The starting design was an antibody Fv seated against a largely helical face of a bacterial DUF1330 domain-containing protein. Every structure and binding change described here was predicted by computation, not observed in an experiment.

Target: MSIYALNLFNLKSADEYRKYAREAQLGLEKHGGKVVAVGDLVSTPQGDIKPRRVMMLVEWESKKSIRAYLEDPDLAHIHQHREDGQEDFVWHLFERMEDLKPILDSASSPDNV

Starting design: VH: QVQLQESGPGLVKPSETLSLTCTVSGFSVEFTRKHWVRQAPGKGLEWLGVIFDEENPYYNTPFTSRLTISVDTSKNQFSLKLSSVTAADTAVYYCARNNWTTIKHWGQGTLVTVSS VL: EIVLTQSPDFQSVTPKEKVTITCRASQSVGDNLHWYQQKPDQSPKLLIKHASKLVSGIPSRFSGSGSGTDFTLTINSLEAEDAATYYCQQNYQLPVTFGQGTKLEIK

Structure prediction before any mutation:
Amino acid sequence: MSIYALNLFNLKSADEYRKYAREAQLGLEKHGGKVVAVGDLVSTPQGDIKPRRVMMLVEWESKKSIRAYLEDPDLAHIHQHREDGQEDFVWHLFERMEDLKPILDSASSPDNV
Amino acid sequence: QVQLQESGPGLVKPSETLSLTCTVSGFSVEFTRKHWVRQAPGKGLEWLGVIFDEENPYYNTPFTSRLTISVDTSKNQFSLKLSSVTAADTAVYYCARNNWTTIKHWGQGTLVTVSS
Amino acid sequence: EIVLTQSPDFQSVTPKEKVTITCRASQSVGDNLHWYQQKPDQSPKLLIKHASKLVSGIPSRFSGSGSGTDFTLTINSLEAEDAATYYCQQNYQLPVTFGQGTKLEIK
Repeated sequence: MSIYALNLFNLKSADEYRKYAREAQLGLEKHGGKVVAVGDLVSTPQGDIKPRRVMMLVEWESKKSIRAYLEDPDLAHIHQHREDGQEDFVWHLFERMEDLKPILDSASSPDNV
Repeated sequence: QVQLQESGPGLVKPSETLSLTCTVSGFSVEFTRKHWVRQAPGKGLEWLGVIFDEENPYYNTPFTSRLTISVDTSKNQFSLKLSSVTAADTAVYYCARNNWTTIKHWGQGTLVTVSS
Repeated sequence: EIVLTQSPDFQSVTPKEKVTITCRASQSVGDNLHWYQQKPDQSPKLLIKHASKLVSGIPSRFSGSGSGTDFTLTINSLEAEDAATYYCQQNYQLPVTFGQGTKLEIK
């Protein structure tokens, strides 16, 4: 079951993030992760959260793939570079869906009283 | 504003099992290292063990036969069980979790006394 | 197991003095050495991560240095609120270990 991992962040240090990114690409390929979208913030028309300049959407084959990436001893050294290169980081994990229908169909449940 | 809160009995009889639960709010218990650490009165910090996912705990050597650490993702909790306790197990018990690479977030600690 | 030995075990200090606490690892831990402060009846608080990186919200009078086996925590111009026990901690390899602690008291 594919997982979308939404990454929203501001850069704290581009140099540190580059150190992370050089090896993270190979780590994603090794563990069944793929960057499917990257965005630069254009505007914030609605919402009440601190803006994050960078959006990065990663598709993982499964939650197990994410765990394997994070626990890989060959990659242990890169996570400090991620931490030092990012600020205001938000990480949300979503089950990949073809459309919104399953969520809309469940929204009429009795729990909505 | 991550918060961790230990809960469980403050008094345990010798030879019984010490059982504690850490309830986490602000972050999921998934995808981070979660630790138990204790501190006997007037003593230093003693690391007990860690768990990253539900199946792969690591226990400090003195505790491998007595310690179980587990995770309940649906309740956003992780737990400690220490069997066959003695007075030497009297301590303040802390749960803690990493922020990426380092232990950053700690519970307030709960005193567990082992006494008849 | 990696043993961390702190020095001194105890120190009585005057406010505004510079305080130095050392931590020696029994084998190299690279920069995987972290410093915690614990005040009486409180949880440990992370001060310095990865030997020298000041944690957000920690006063700049705290600094760390070292790599490999020899590490130093420095408090420039000690304040009364800095009376606490300080621990070094390594997570280079399992099991995670702490130093025995250094207690600072204010004269």

Numbering is sequential along each chain; binder residues carry VH or VL, and the rest belong to the target. VH Phe31 lay against Ile66, Leu70, Trp91 and Leu93, along with Lys63 and Arg67, which also formed salt bridges with VH Glu30. VH Phe52 covered Arg67, Leu70 and Glu71, and VH Asp53 sat near the like charge of Glu71. In CDR-H3, VH Trp100 rested on Arg82, Glu83 and Phe89, while VH Thr101 met His79 and Gln80 and hydrogen-bonded to Glu83. VL His50 leaned on Gln80, and VL Lys49 and VL Lys53 formed salt bridges with Glu83 and Asp84, respectively.

## Mutant 1

The predicted effect of VH Phe31Thr + VL His50Asn was strongly unfavorable for binding. The mutant could not be placed reliably, so there were no new contacts to read. A small, polar threonine would probably cover little of the hydrophobic patch beneath the CDR-H1 phenylalanine, but the CDR-L2 ring against Gln80 disappeared too, and either loss could have mattered. The starting design remained the baseline.

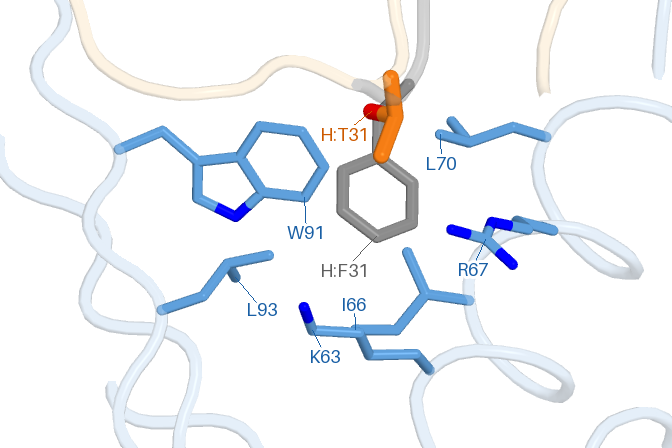
VH Phe31Thr is overlaid on the earlier pose beside Lys63, Ile66, Arg67, Leu70, Trp91 and Leu93, with the old side chain gray, the new one orange and target residues blue. In every panel, a dashed line is a polar contact in that particular model; only those that persist from model to model count as bonds in the text.

## Mutant 2

With VH Thr101Gln + VL Lys49His, predicted affinity fell below the baseline. Both original residues had engaged Glu83, the threonine by a hydrogen bond and the framework lysine by a salt bridge. Glutamine is longer than threonine and histidine is mostly uncharged, so the hold on that carboxylate may have loosened, although no dependable pose emerged to show it.

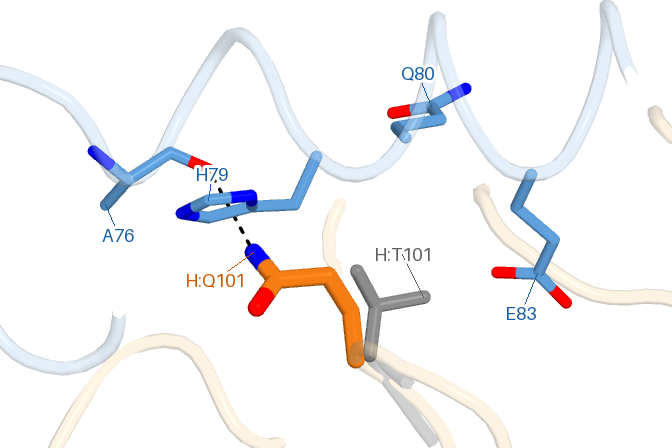
VH Thr101Gln is shown with Ala76, His79, Gln80 and Glu83.

## Mutant 3

For VL Asp31Asn, the model gave improved binding, and this became the baseline. The CDR-L1 aspartate had only grazed Gln80, whereas the asparagine hydrogen-bonded to it. VL Lys49 also settled against Glu83, though VL Lys53 lost its salt bridge to Asp84. Removing a negative charge near this acidic stretch of helix may have mattered more than the new bond.

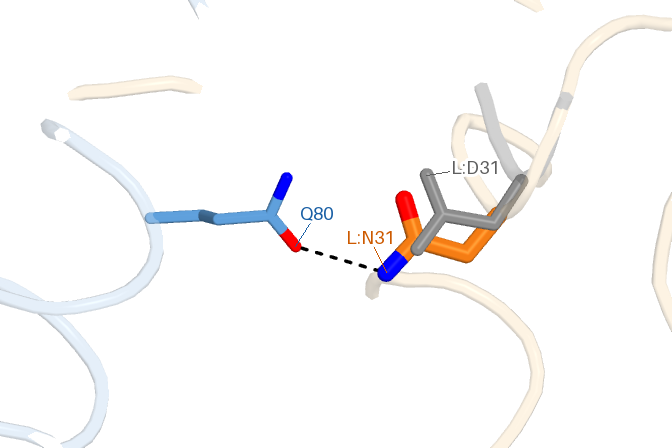
VL Asp31Asn is shown beside Gln80.

## Mutant 4

When VH Asn99Arg was introduced, binding was predicted to weaken sharply. The CDR-H3 asparagine had only brushed Glu83. Arginine might seem a natural partner for a glutamate, but the complex could no longer be modelled with confidence, perhaps because the long side chain disturbed the loop.

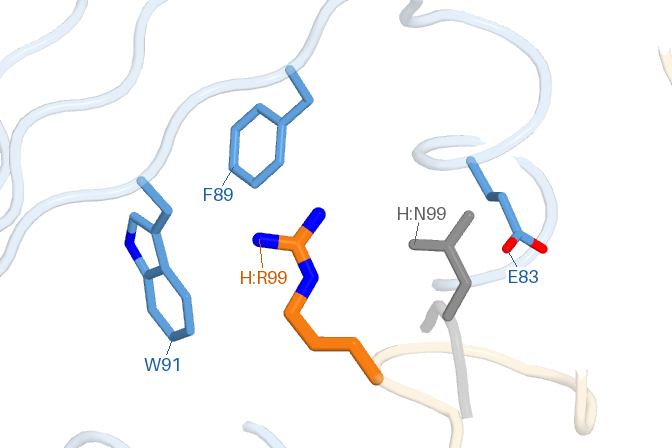
VH Asn99Arg is shown with Glu83, Phe89 and Trp91.

## Mutant 5

The computed effect of VH Arg33Trp + VH Asn99Tyr was strongly unfavorable. VH Arg33 in CDR-H1 had made only glancing contact with Glu71, as had VH Asn99 with Glu83. Aromatic rings at these margins may have crowded the interface, but the pose was too uncertain to tell, and neither substitution was tested alone.

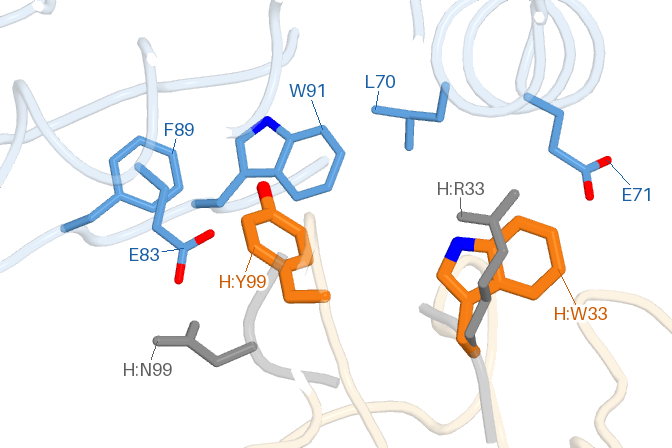
VH Arg33Trp + VH Asn99Tyr is overlaid on the earlier pose with Leu70, Glu71, Glu83, Phe89 and Trp91.

## Mutant 6

With VH Asp53Ser + VL Ser52Asn, predicted affinity rose above the baseline, and both were carried forward. In CDR-H2, a faint contact with Arg67 gave way to a faint one with Glu71, while VL position 52 had no lasting contact before or after. The gains appeared in CDR-H3, where VH Trp100 reached Trp91 and VH Thr102 lay against Glu83 and hydrogen-bonded to it. Less repulsion near Glu71 was a plausible cause, though the light-chain substitution may have contributed.

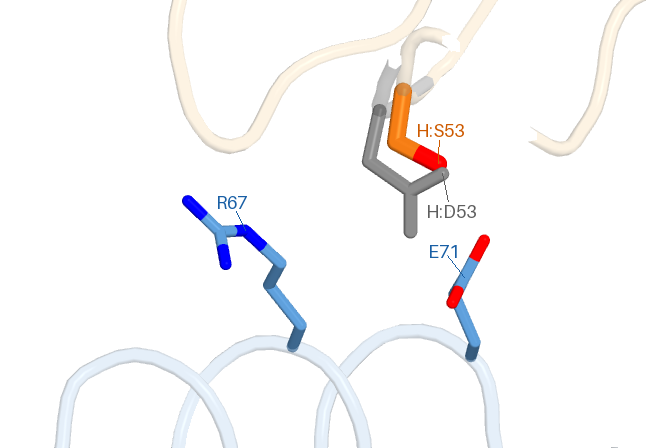
VH Asp53Ser is shown with Arg67 and Glu71.

## Mutant 7

For VH Asn99Lys, the model gave impaired binding. Like the asparagine, the lysine merely skimmed Glu83, forming no salt bridge. Meanwhile VH Trp100 lost Trp91, and VH Thr102 lost its packing and hydrogen bond with Glu83. A longer residue here seemed to unsettle its neighbors without gaining anything from its charge.

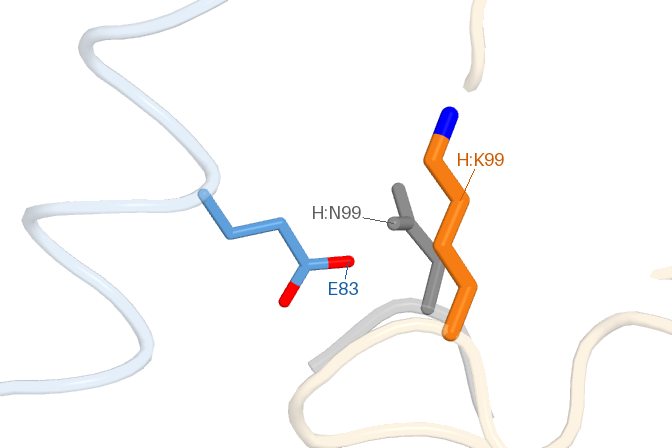
VH Asn99Lys is shown beside Glu83.

## Mutant 8

When VH Lys104Ser was introduced, binding was predicted to improve, making this the new baseline. Neither side chain held a steady contact with the target. Elsewhere in the same loop, however, VH Asn99 closed against Glu83, and VH Trp100 added packing with Leu70 and a hydrogen bond to Gln86. The benefit looked indirect, as if the smaller residue let CDR-H3 seat more closely.

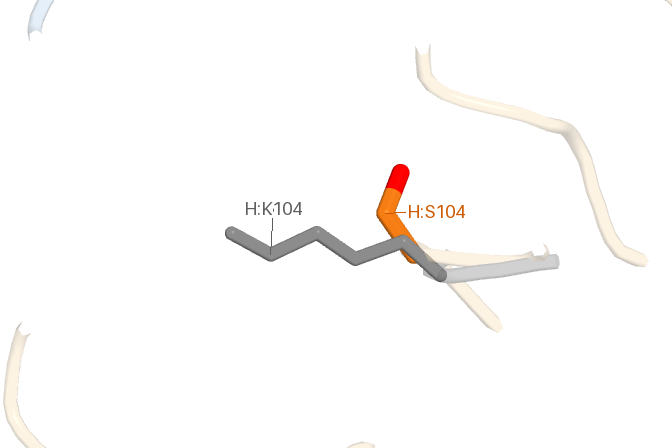
VH Lys104Ser is shown with no target residue near enough to draw.

## Mutant 9

The predicted effect of VH Phe52Trp + VH Asn99Arg was unfavorable for binding. The larger CDR-H2 ring kept Leu70 and Glu71 but lost Arg67. The arginine rested against Glu83 as the asparagine had, without a salt bridge. Since arginine alone had hurt an earlier baseline, the decline could not be pinned on the tryptophan.

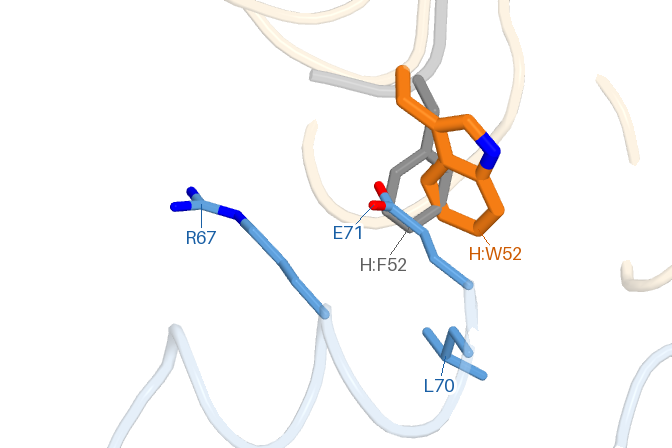
VH Phe52Trp is shown with Arg67, Leu70 and Glu71.

## Mutant 10

With VL Asn31Asp + VL Gln93Asp, predicted affinity dropped far below the baseline. The restored aspartate still hydrogen-bonded to Gln80, and VL position 93 in CDR-L3 had no persistent contact in either form. Yet VH Asn99 lost its packing with Glu83, and VH Trp100 lost Leu70 and Gln86. With the Gln80 bond intact, added negative charge facing an acidic surface seemed the likelier explanation, though each substitution's share was unknown.

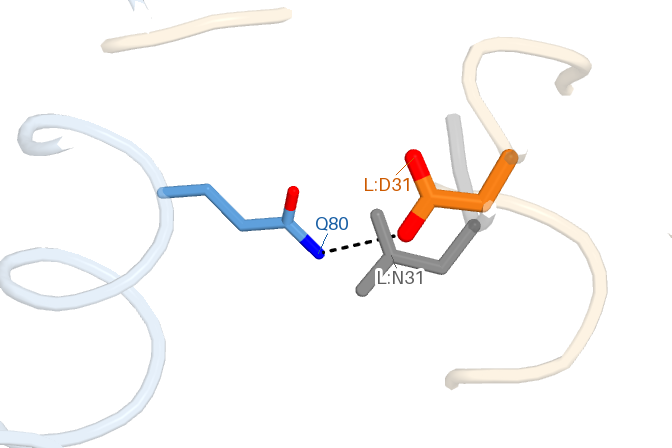
VL Asn31Asp is shown beside Gln80.

## Mutant 11

For VH Trp100Leu, the model gave severely impaired binding. Leucine retained Arg82 and Glu83 but gave up Leu70, Phe89, Trp91 and the hydrogen bond to Gln86. VH Thr101 and VH Thr102 also lost hydrogen bonds to Glu83, although VH Asn99 gained one. Hydrophobicity alone was apparently insufficient: the broad indole probably both reached across to the strand aromatics and braced the loop.

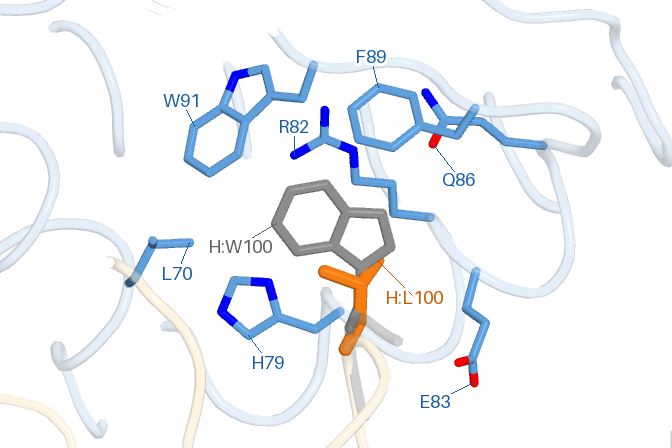
VH Trp100Leu is shown among Leu70, His79, Arg82, Glu83, Gln86, Phe89 and Trp91.

## Mutant 12

When VH Phe31Met + VH Thr102His was introduced, binding was predicted to weaken greatly. Methionine kept Lys63 and Ile66 but no longer covered Arg67, Leu70, Trp91 or Leu93. Histidine scarcely reached Glu83, which the threonine had held through backbone and side-chain hydrogen bonds. Neighboring CDR-H3 contacts with Glu83 and Gln86 also went, and VL Lys49 came near the like charge of Lys12. Either substitution could have accounted for the decline.

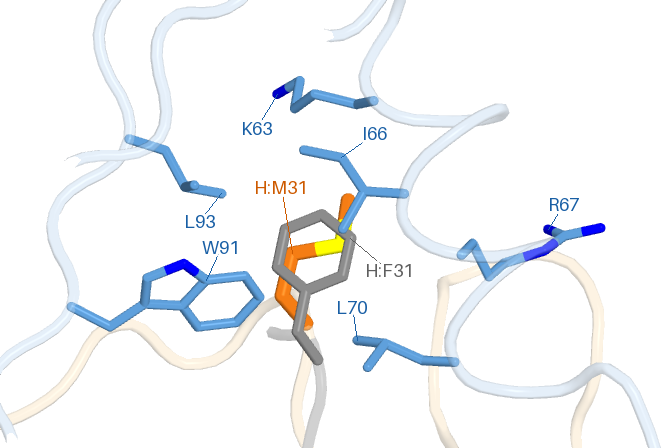
VH Phe31Met is shown with Lys63, Ile66, Arg67, Leu70, Trp91 and Leu93.

## Mutant 13

The computed effect of VL Leu54Tyr was about neutral for binding, and the baseline kept its leucine. The backbone hydrogen bond from this CDR-L2 position to Lys12 survived, and the ring added packing against that lysine. This gain may have been offset, since VL Ser56 lost a hydrogen bond to Glu87 and VL Lys49 approached the positive charge of Lys12.

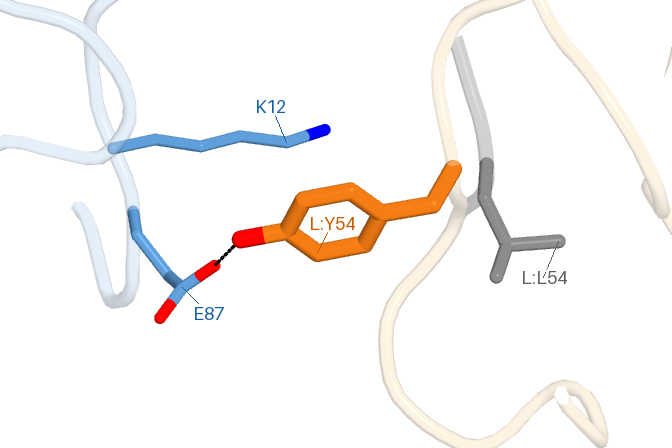
VL Leu54Tyr is shown with Lys12 and Glu87.

## Mutant 14

With VH Thr102His alone, predicted affinity fell far below the baseline. The threonine's grip on Glu83 was again reduced to a marginal contact, VH Thr101 lost its backbone bond to Glu83, and VH Trp100 lost Gln86. VH Asn99 traded packing for a hydrogen bond with Glu83, and new contacts from VH Glu30 to Lys63 and VH Arg33 to the Leu70 backbone did not compensate. The imidazole probably could not fit where the small hydroxyl had. This substitution sufficed for a large loss, leaving the cost of VH Phe31Met unresolved.

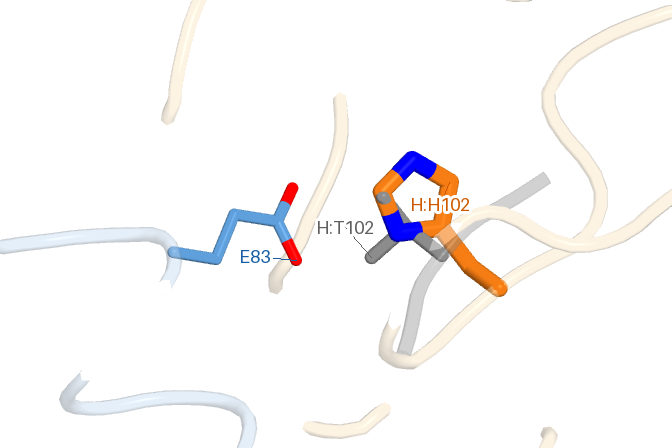
VH Thr102His is shown beside Glu83.

## Mutant 15

For VH Thr32Gln + VL Asn32Leu, the model gave improved binding, and both were kept. The CDR-H1 position had no stable target contact either way, and the CDR-L1 leucine only grazed Gln80, as the asparagine had. VH Trp100 lost its bond to Gln86, and VL Lys53 lost packing with Glu16. The contacts did not explain this gain.

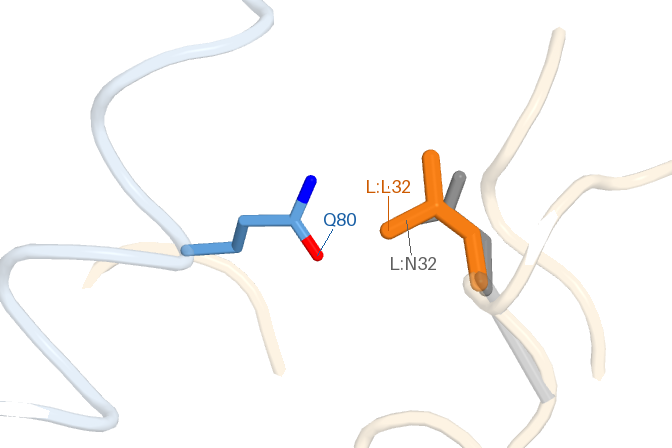
VL Asn32Leu is shown beside Gln80.

## The final design

Mutant 15 was the best overall, with a confidently modelled interface and far better predicted binding than the start. It carried VH Thr32Gln + VH Asp53Ser + VH Lys104Ser + VL Asp31Asn + VL Asn32Leu + VL Ser52Asn.

Final design: VH: QVQLQESGPGLVKPSETLSLTCTVSGFSVEFQRKHWVRQAPGKGLEWLGVIFSEENPYYNTPFTSRLTISVDTSKNQFSLKLSSVTAADTAVYYCARNNWTTISHWGQGTLVTVSS VL: EIVLTQSPDFQSVTPKEKVTITCRASQSVGNLLHWYQQKPDQSPKLLIKHANKLVSGIPSRFSGSGSGTDFTLTINSLEAEDAATYYCQQNYQLPVTFGQGTKLEIK

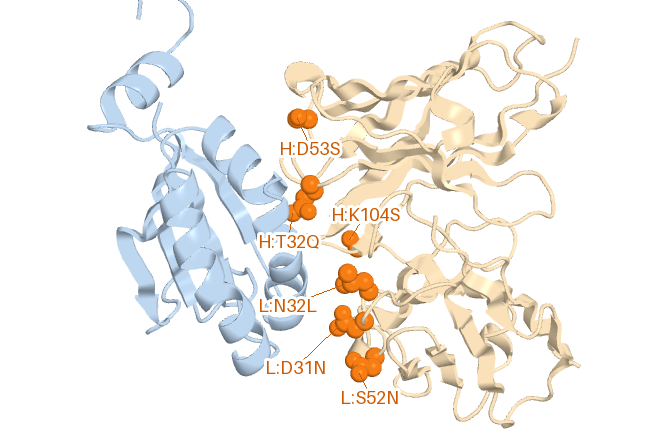
The whole final complex is shown with the target pale blue, the binder pale orange and side chains that differ from the start as orange spheres.

The predictions favored aromatic cover over the surface around Leu70, Phe89 and Trp91. The evidence was clearest for the broad ring of VH Trp100; VH Phe31 and VH Phe52 also carried this surface but were never substituted alone. Around Glu83, they favored compact hydrogen-bonding residues, especially VH Thr102, supported by VH Asn99, VH Thr101 and the salt bridge from VL Lys49. Polar contacts completed the rim: VH Glu30 with Lys63, VH Asn56 with Glu71, VL Asn31 with Gln80, VL His50 with Asp84 and the VL Leu54 backbone with Lys12.

Predicted gains came from leaving that core in place and adjusting its surroundings, most clearly with a neutral amide at VL 31 and a small serine at VH 104, and possibly by removing the acid at VH 53. The predictions disfavored adding acidic residues to the light-chain loops, shrinking VH Trp100, and putting bulkier side chains at VH 99 or VH 102, even where a positive charge seemed to complement Glu83.